Client: My target is a PemK/MazF family toxin from a type II toxin-antitoxin system of Fructobacillus.

Target sequence: MYRPRQGDIIWLDFDPALGIEIKKRRPALVVSSNKFHVITKMVLVVPITSQLRKWKSRFLLNGYQVKGQVNTNQLYSFDLSQRRPIFIQKFKKQDFYQVMDLIHGNFDDSSIHKKKPLGLFLFHLNTLPNKSGTRIIRVI

Starting minibinder, 67 residues: SDAFQIFLLQINVTYAQAKVERNPNLGPEARRALKEYRSRVKRQLGDSLPPVREALRELDELIRRVS

Modelled complex:
Amino acid sequence: MYRPRQGDIIWLDFDPALGIEIKKRRPALVVSSNKFHVITKMVLVVPITSQLRKWKSRFLLNGYQVKGQVNTNQLYSFDLSQRRPIFIQKFKKQDFYQVMDLIHGNFDDSSIHKKKPLGLFLFHLNTLPNKSGTRIIRVI
Amino acid sequence: SDAFQIFLLQINVTYAQAKVERNPNLGPEARRALKEYRSRVKRQLGDSLPPVREALRELDELIRRVS
Repeated sequence: MYRPRQGDIIWLDFDPALGIEIKKRRPALVVSSNKFHVITKMVLVVPITSQLRKWKSRFLLNGYQVKGQVNTNQLYSFDLSQRRPIFIQKFKKQDFYQVMDLIHGNFDDSSIHKKKPLGLFLFHLNTLPNKSGTRIIRVI
Repeated sequence: SDAFQIFLLQINVTYAQAKVERNPNLGPEARRALKEYRSRVKRQLGDSLPPVREALRELDELIRRVS
């Protein structure tokens, strides 16, 4: 039985879905750690879309079997047991680091980023996405 | 809600792990930021929930690894 691991690109069912949630089978990147998956039975994913945008929150796939962009604006925490995950390929480690920078940046005020000389900033647990239309879709 | 806060916690910890893995020599300011965040997590969520306890352990490991 396939168990999704951090850095896997997978097919999965996004149904059942509510509101603006994705309502069909799509590729996604697994970003959560394997230990969190074991503990919570939840996997954190970001979808991959073929509808390209010139937004800074989008990571264009290059050199992958799957085509399109990682959409870091749409974060899902799913129990994948009923969503039929199928492995496609591993994400490149350097690309994963960049995607995590993009995900994290969706929560930061740009003025705060410029004022933080540490290279590492950890937002508060009640921080909302920034005003640029970033959406955190569902925590189940 | 705790579920949403655990979700944000997971994002932050995963991000921090990626940063430290890419460059473990982030310096004492990064270590202080990790320590401050660890304290905030403990204060807001305690340590009774298993995913929060695991996140606290992972933050402690990052604090030890950062030069």

Where does the binder sit?

Consultant: Its first helix lies along a largely hydrophobic surface that includes target F36, L44, Y97, M100 and F107. The first and second helices meet the target loop around L120 to L125, and the third reaches target K35, I39 and T40. All structures and outcomes here are computed predictions, with no binding measurements behind them.

Client: Would the first step, E29->D with L45->F, likely compromise the binder's hold?

Consultant: Yes, the predicted hold is far weaker. Both sit in binder helix 2. The shorter aspartate loses the contact E29 makes with target L118, while F45 meets target L125 just as leucine does. Binder F7 also loses target I136. Neither substitution can be blamed alone, and both are dropped.

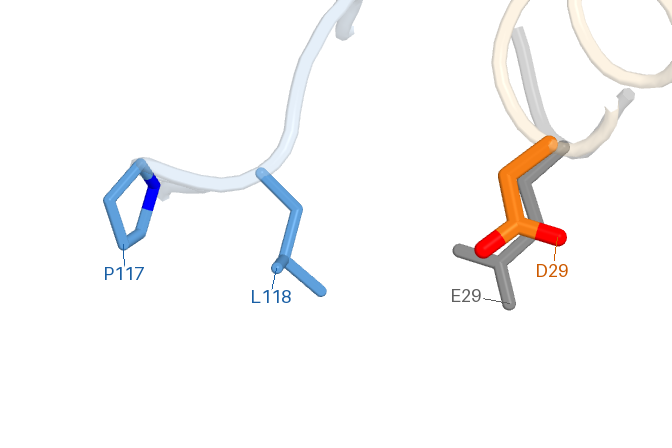
E29->D near target P117 and L118, with the old side chain gray, the new one orange and target residues blue. These views use one predicted model apiece and draw its polar contacts as dashes; the text follows the consensus of the predictions, so the two can differ.

Client: Does the variant with F4->V and Y15->N bind more tightly or more loosely than the starting design?

Consultant: Far more loosely, by prediction, with no reliable placement on the target. In binder helix 1, F4 rests on target I136, and Y15 spans target M100, D101, H104, L120 and L122. Replacing both rings with small side chains plausibly removes too much packing surface.

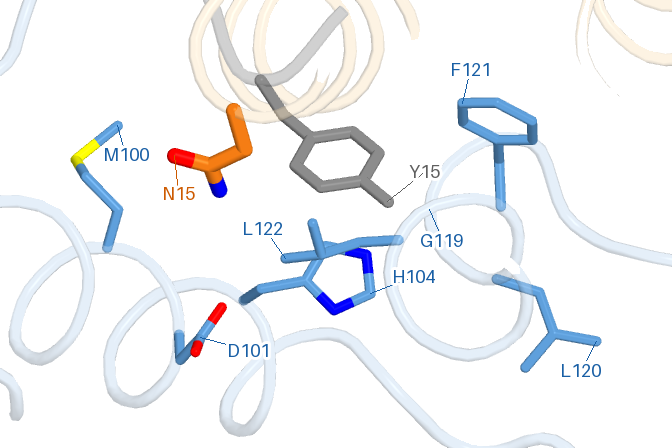
Y15->N with target M100, D101, H104, L120 and L122.

Client: Does binding rise after L9->R?

Consultant: No, predicted binding falls steeply, and the binder's position becomes uncertain. L9, in helix 1, only grazes target L125, so its contacts do not explain the loss. A long, charged side chain may disturb the binder's own packing.

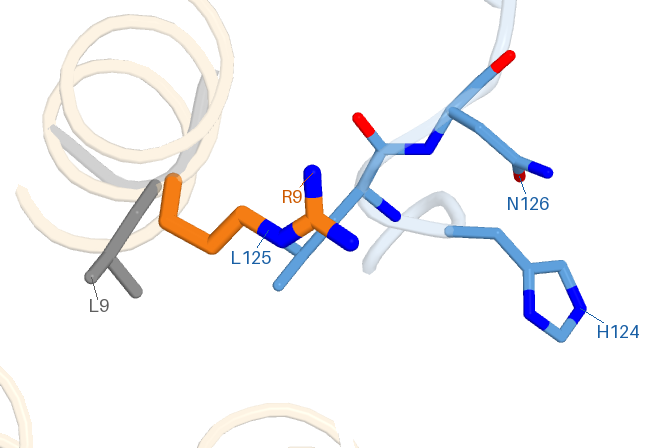
L9->R, overlaid on the earlier design's pose, near target H124, L125 and N126.

Client: Do E21->S and L26->M together strengthen or weaken the complex?

Consultant: They weaken it greatly in the model, leaving no trustworthy pose. Binder E21, in helix 1, forms a salt bridge with target K93 and lies against target Y97; binder L26, in the following loop, brushes target L118. Serine lacks glutamate's charge and reach, which may matter, but methionine's share is unknown.

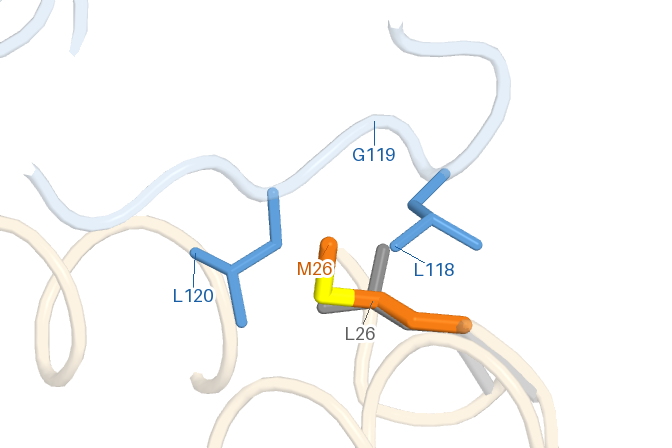
L26->M, overlaid on the earlier design's pose, near target L118, G119 and L120.

Client: For Y15->F alone, in which direction does binding change?

Consultant: Sharply downward, in the prediction, with no dependable binding arrangement. Phenylalanine keeps the ring and loses only the hydroxyl. Since the tyrosine lies among polar target D101 and H104 as well as hydrophobic residues, I infer that its polar tip matters.

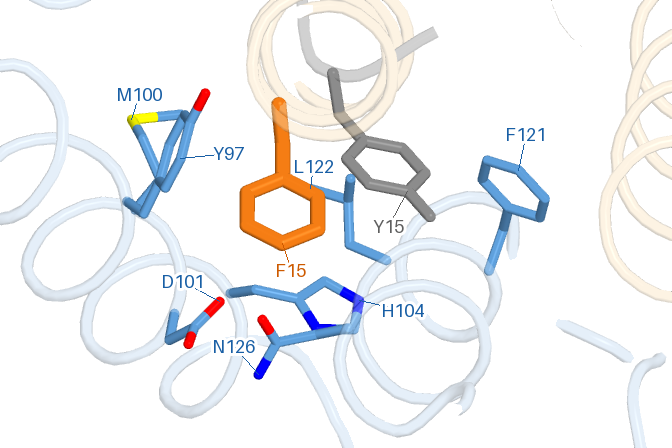
Y15->F with target M100, D101, H104 and L122.

Client: Would R32->N with Y37->F likely loosen the hold?

Consultant: Yes, the modelled hold is much weaker and the docking is uncertain. In binder helix 2, R32 has no lasting target contact, while Y37 lies against target L122 and L125. Losing the hydroxyl could matter, as could asparagine's poorer fit in a helix. The starting design remains the best design so far.

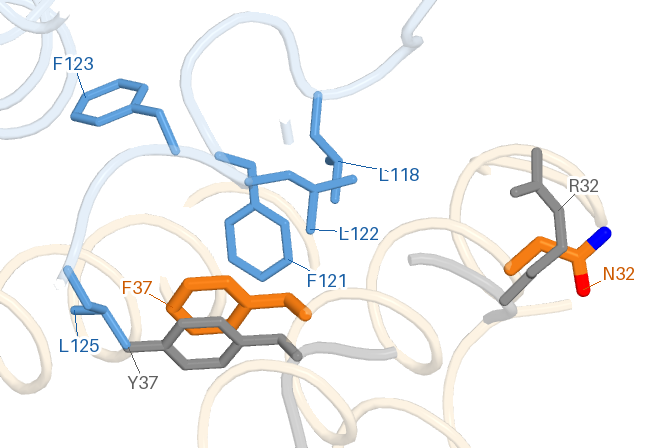
Y37->F and R32->N, with target L118, L122, F123 and L125.

Client: Does the A30->G variant bind more tightly or more loosely?

Consultant: More tightly, according to the prediction, so it becomes the best design so far. Binder A30, in helix 2, presses on target L120, which glycine scarcely reaches. Along helix 1, binder F7 gains target F36 while losing target L75 and I136, binder Q10 gains target S32, and binder T14 gains target F96. Removing the methyl group may let the binder settle differently against the target.

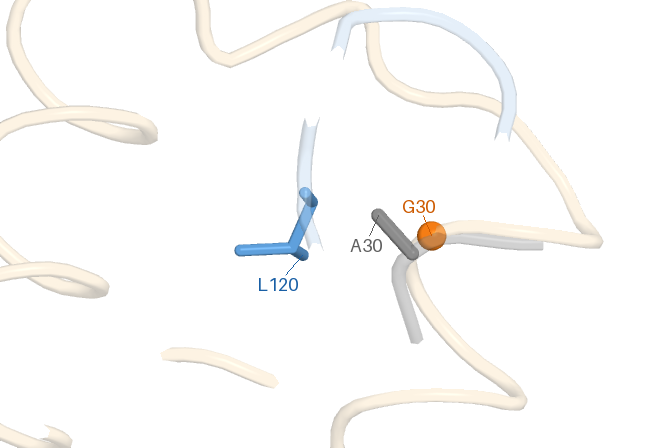
A30->G beside target L120.

Client: With G30 in place, does binding rise after Y15->R?

Consultant: No, it is predicted to fall a long way, and no credible pose emerges. In the best design so far, binder Y15 keeps its packing and also hydrogen-bonds to the backbone of target G119. Arginine can donate hydrogen bonds but lacks the ring. Together with the phenylalanine result, this suggests the site wants both ring and hydroxyl.

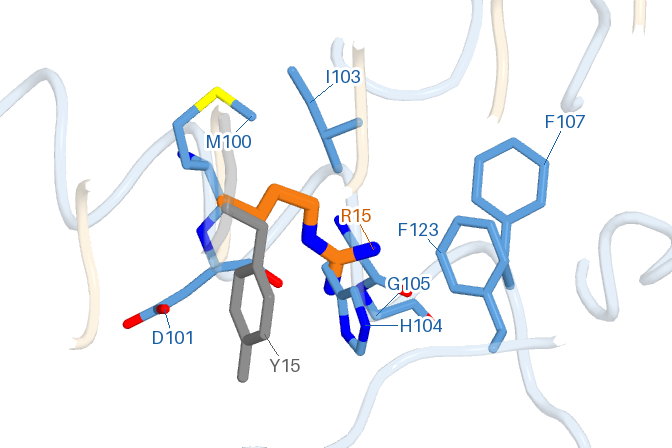
Y15->R, overlaid on the earlier design's pose, with target M100, D101, H104 and F107.

Client: Does P50->I strengthen or weaken the complex?

Consultant: It weakens the modelled complex severely, leaving the binder's placement unresolved. Binder P50 has only a glancing contact with target I39, too little to account for this. Proline's rigid backbone may help shape the start of helix 3.

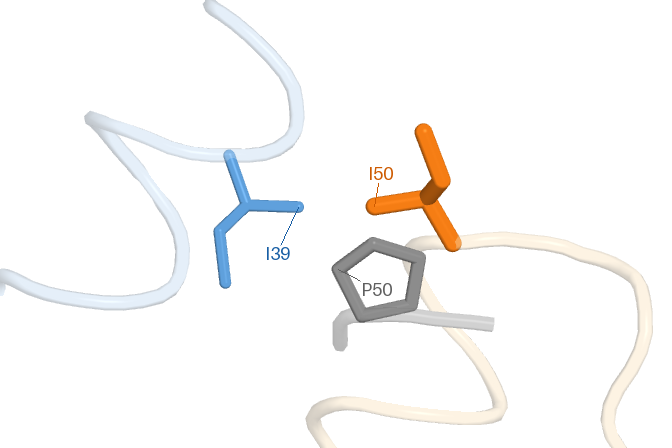
P50->I beside target I39.

Client: Which way does binding move with F7->I and Q10->E?

Consultant: Upward: predicted binding improves, and both substitutions join G30 in the best design so far. In helix 1, binder F7 touches target F36, L44 and S77, whereas the smaller isoleucine keeps only L44. Binder E10 retains glutamine's packing against target S32, F36 and L44, and adds hydrogen bonds to the backbone and side chain of target S33. Binder R40 also gains a hydrogen bond to target H124. A carboxylate is a good acceptor for backbone NH and serine hydroxyl groups, which could explain the gain, but neither substitution is tested alone.

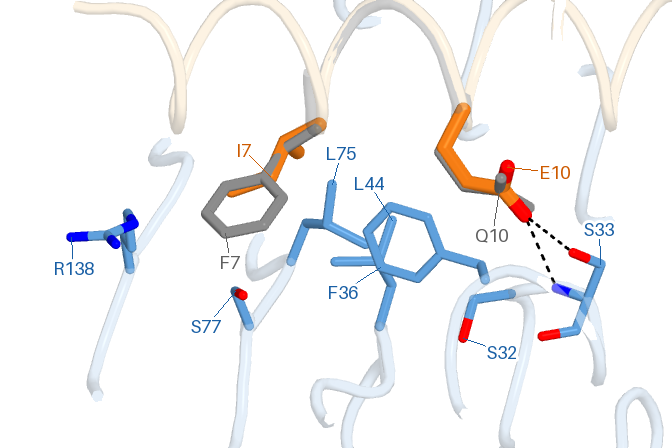
Q10->E and F7->I with target S32, S33, F36, L44 and S77.

Client: Would L34->D with P51->I likely compromise the hold?

Consultant: Yes, the expected hold is far poorer, with no convincing pose. Binder L34, in helix 2, lies against target L120, and binder P51, in helix 3, against target I39 and T40. Aspartate puts a charge at a hydrophobic contact, and replacing proline may reshape the helix start. Either could be responsible.

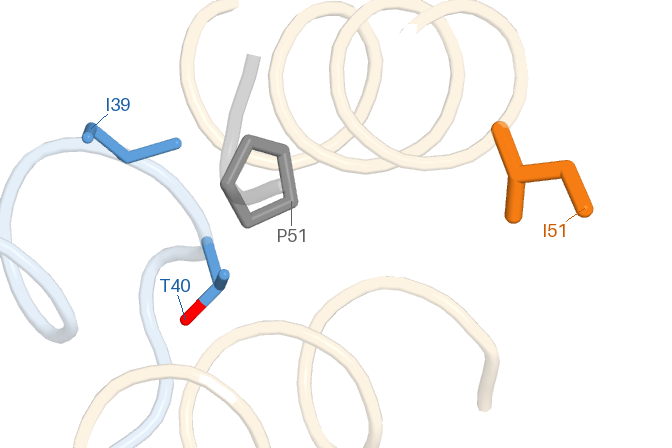
P51->I, overlaid on the earlier design's pose, near target I39 and T40.

Client: Is the I11->T variant a tighter or looser binder than the best design so far?

Consultant: A much looser one in the prediction, which cannot place it reliably. Binder I11, in helix 1, sits among target L44, L75, I103 and F123. Threonine is also branched but is smaller and polar, so it probably underfills this oily pocket and buries a hydroxyl with no partner.

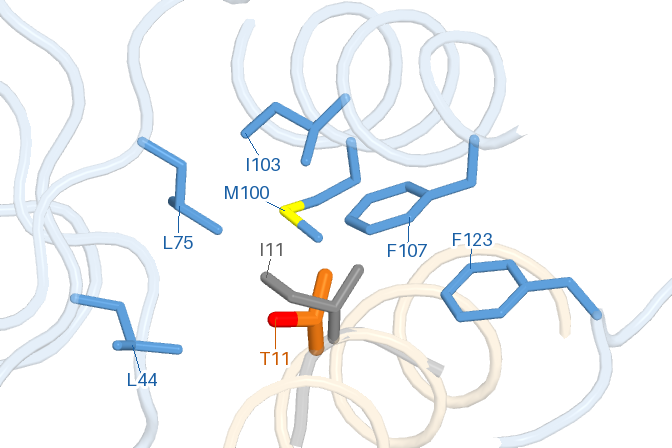
I11->T, overlaid on the earlier design's pose, among target L44, L75, I103 and F123.

Client: Does binding rise after A18->T?

Consultant: No, predicted binding stays about level, and alanine is kept. Binder A18, in helix 1, touches target Y97 and M100; threonine keeps both and adds target F96. There seems to be room for a slightly larger side chain, but the extra contact brings no clear benefit.

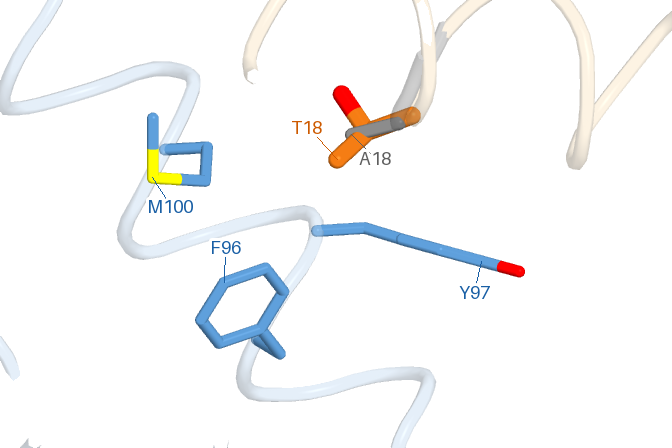
A18->T with target F96, Y97 and M100.

Client: Does L34->V strengthen or weaken the complex?

Consultant: It weakens the predicted complex, though less drastically than the earlier losses. Binder L34 reaches target L120, while the shorter valine only skims target F121. Binder Y15 loses its contact with target L120 too. Hydrophobicity alone appears insufficient here; leucine's length may hold the target loop in place.

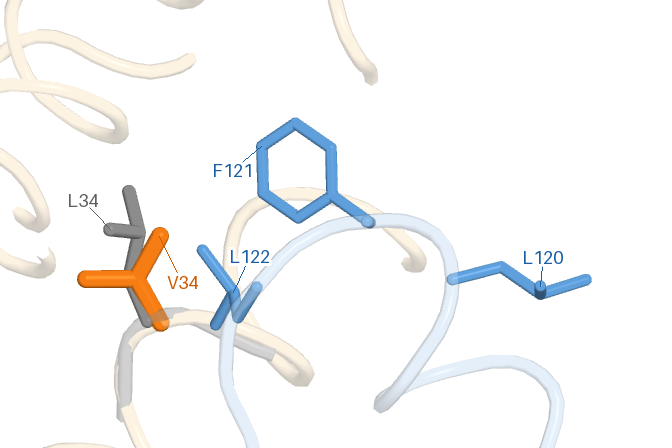
L34->V near target L120, F121 and L122.

Client: For I7->F with N12->Q, what is the direction of any change?

Consultant: Strongly downward for computed binding. Binder F7 regains target F36 and S77 alongside L44. Binder Q12, also in helix 1, still touches target L122 and F123, but swaps asparagine's hydrogen bond to the F123 backbone for one to target H104. Earlier designs tolerate F7, so I suspect the lost backbone bond, though the ring might also suit E10 poorly.

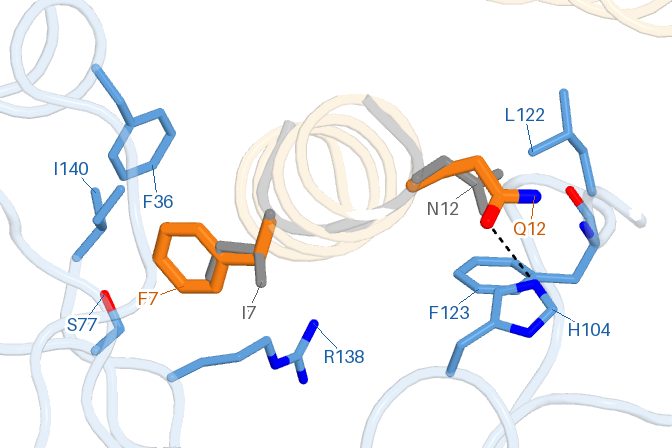
I7->F and N12->Q with target F36, S77, H104, L122 and F123.

Client: Would R40->Q likely compromise the hold?

Consultant: Unlikely; the predicted hold stays about the same, and arginine is retained. In binder helix 2, glutamine still lies against target H124 but loses arginine's hydrogen bond to it. Binder I11 also loses target L44 and I103. That hydrogen bond therefore seems dispensable.

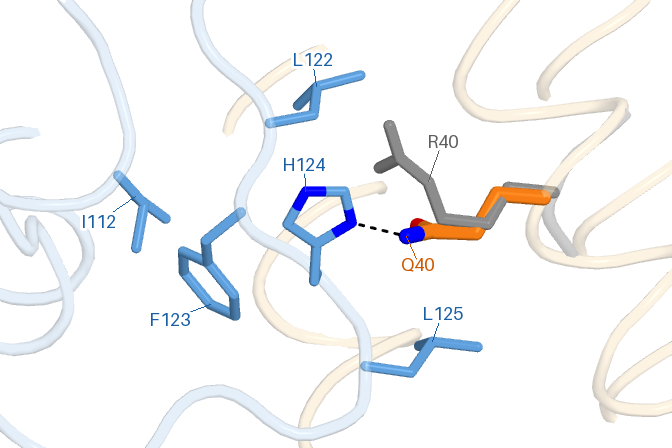
R40->Q near target F123, H124 and L125.

Client: Which design is best overall?

Consultant: The one carrying A30->G, F7->I and Q10->E. It is predicted to bind far better than the starting design, and its interface is modelled with confidence.

Final sequence: SDAFQIILLEINVTYAQAKVERNPNLGPEGRRALKEYRSRVKRQLGDSLPPVREALRELDELIRRVS

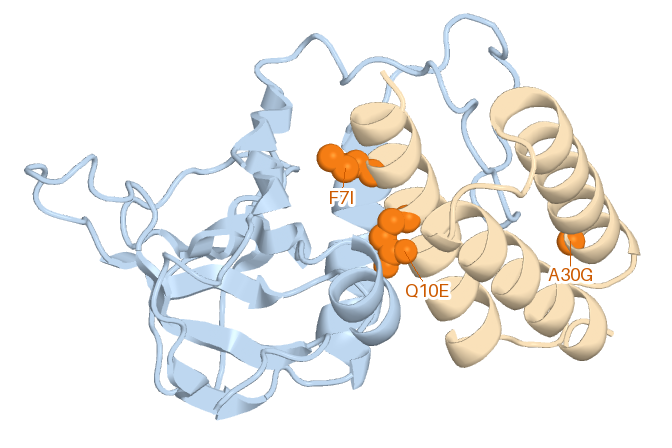
The whole final complex, with the target pale blue, the binder pale orange and side chains that differ from the start as orange spheres.

Client: What does this target want from a binder?

Consultant: The predictions favor an interface carried by helix 1, with hydrophobic I11 in the pocket formed by target L44, L75, I103 and F123, and Y15, hydroxyl included, between the target's M100 to H104 stretch and its L120 loop. They favor binder I7 and E10 as a pair, with the glutamate bonding to target S33, and probably N12 for its bond to the target F123 backbone. In helix 2, they favor glycine at 30 and leucine at 34 beside target L120. Binder position 18 tolerates threonine, and 40 tolerates glutamine.

They argue against a smaller, polar residue at binder position 11, replacing Y15 or shortening L34. Binder L9 and P50 are also best left alone, despite their faint target contacts. More contacts do not by themselves mean better predicted binding.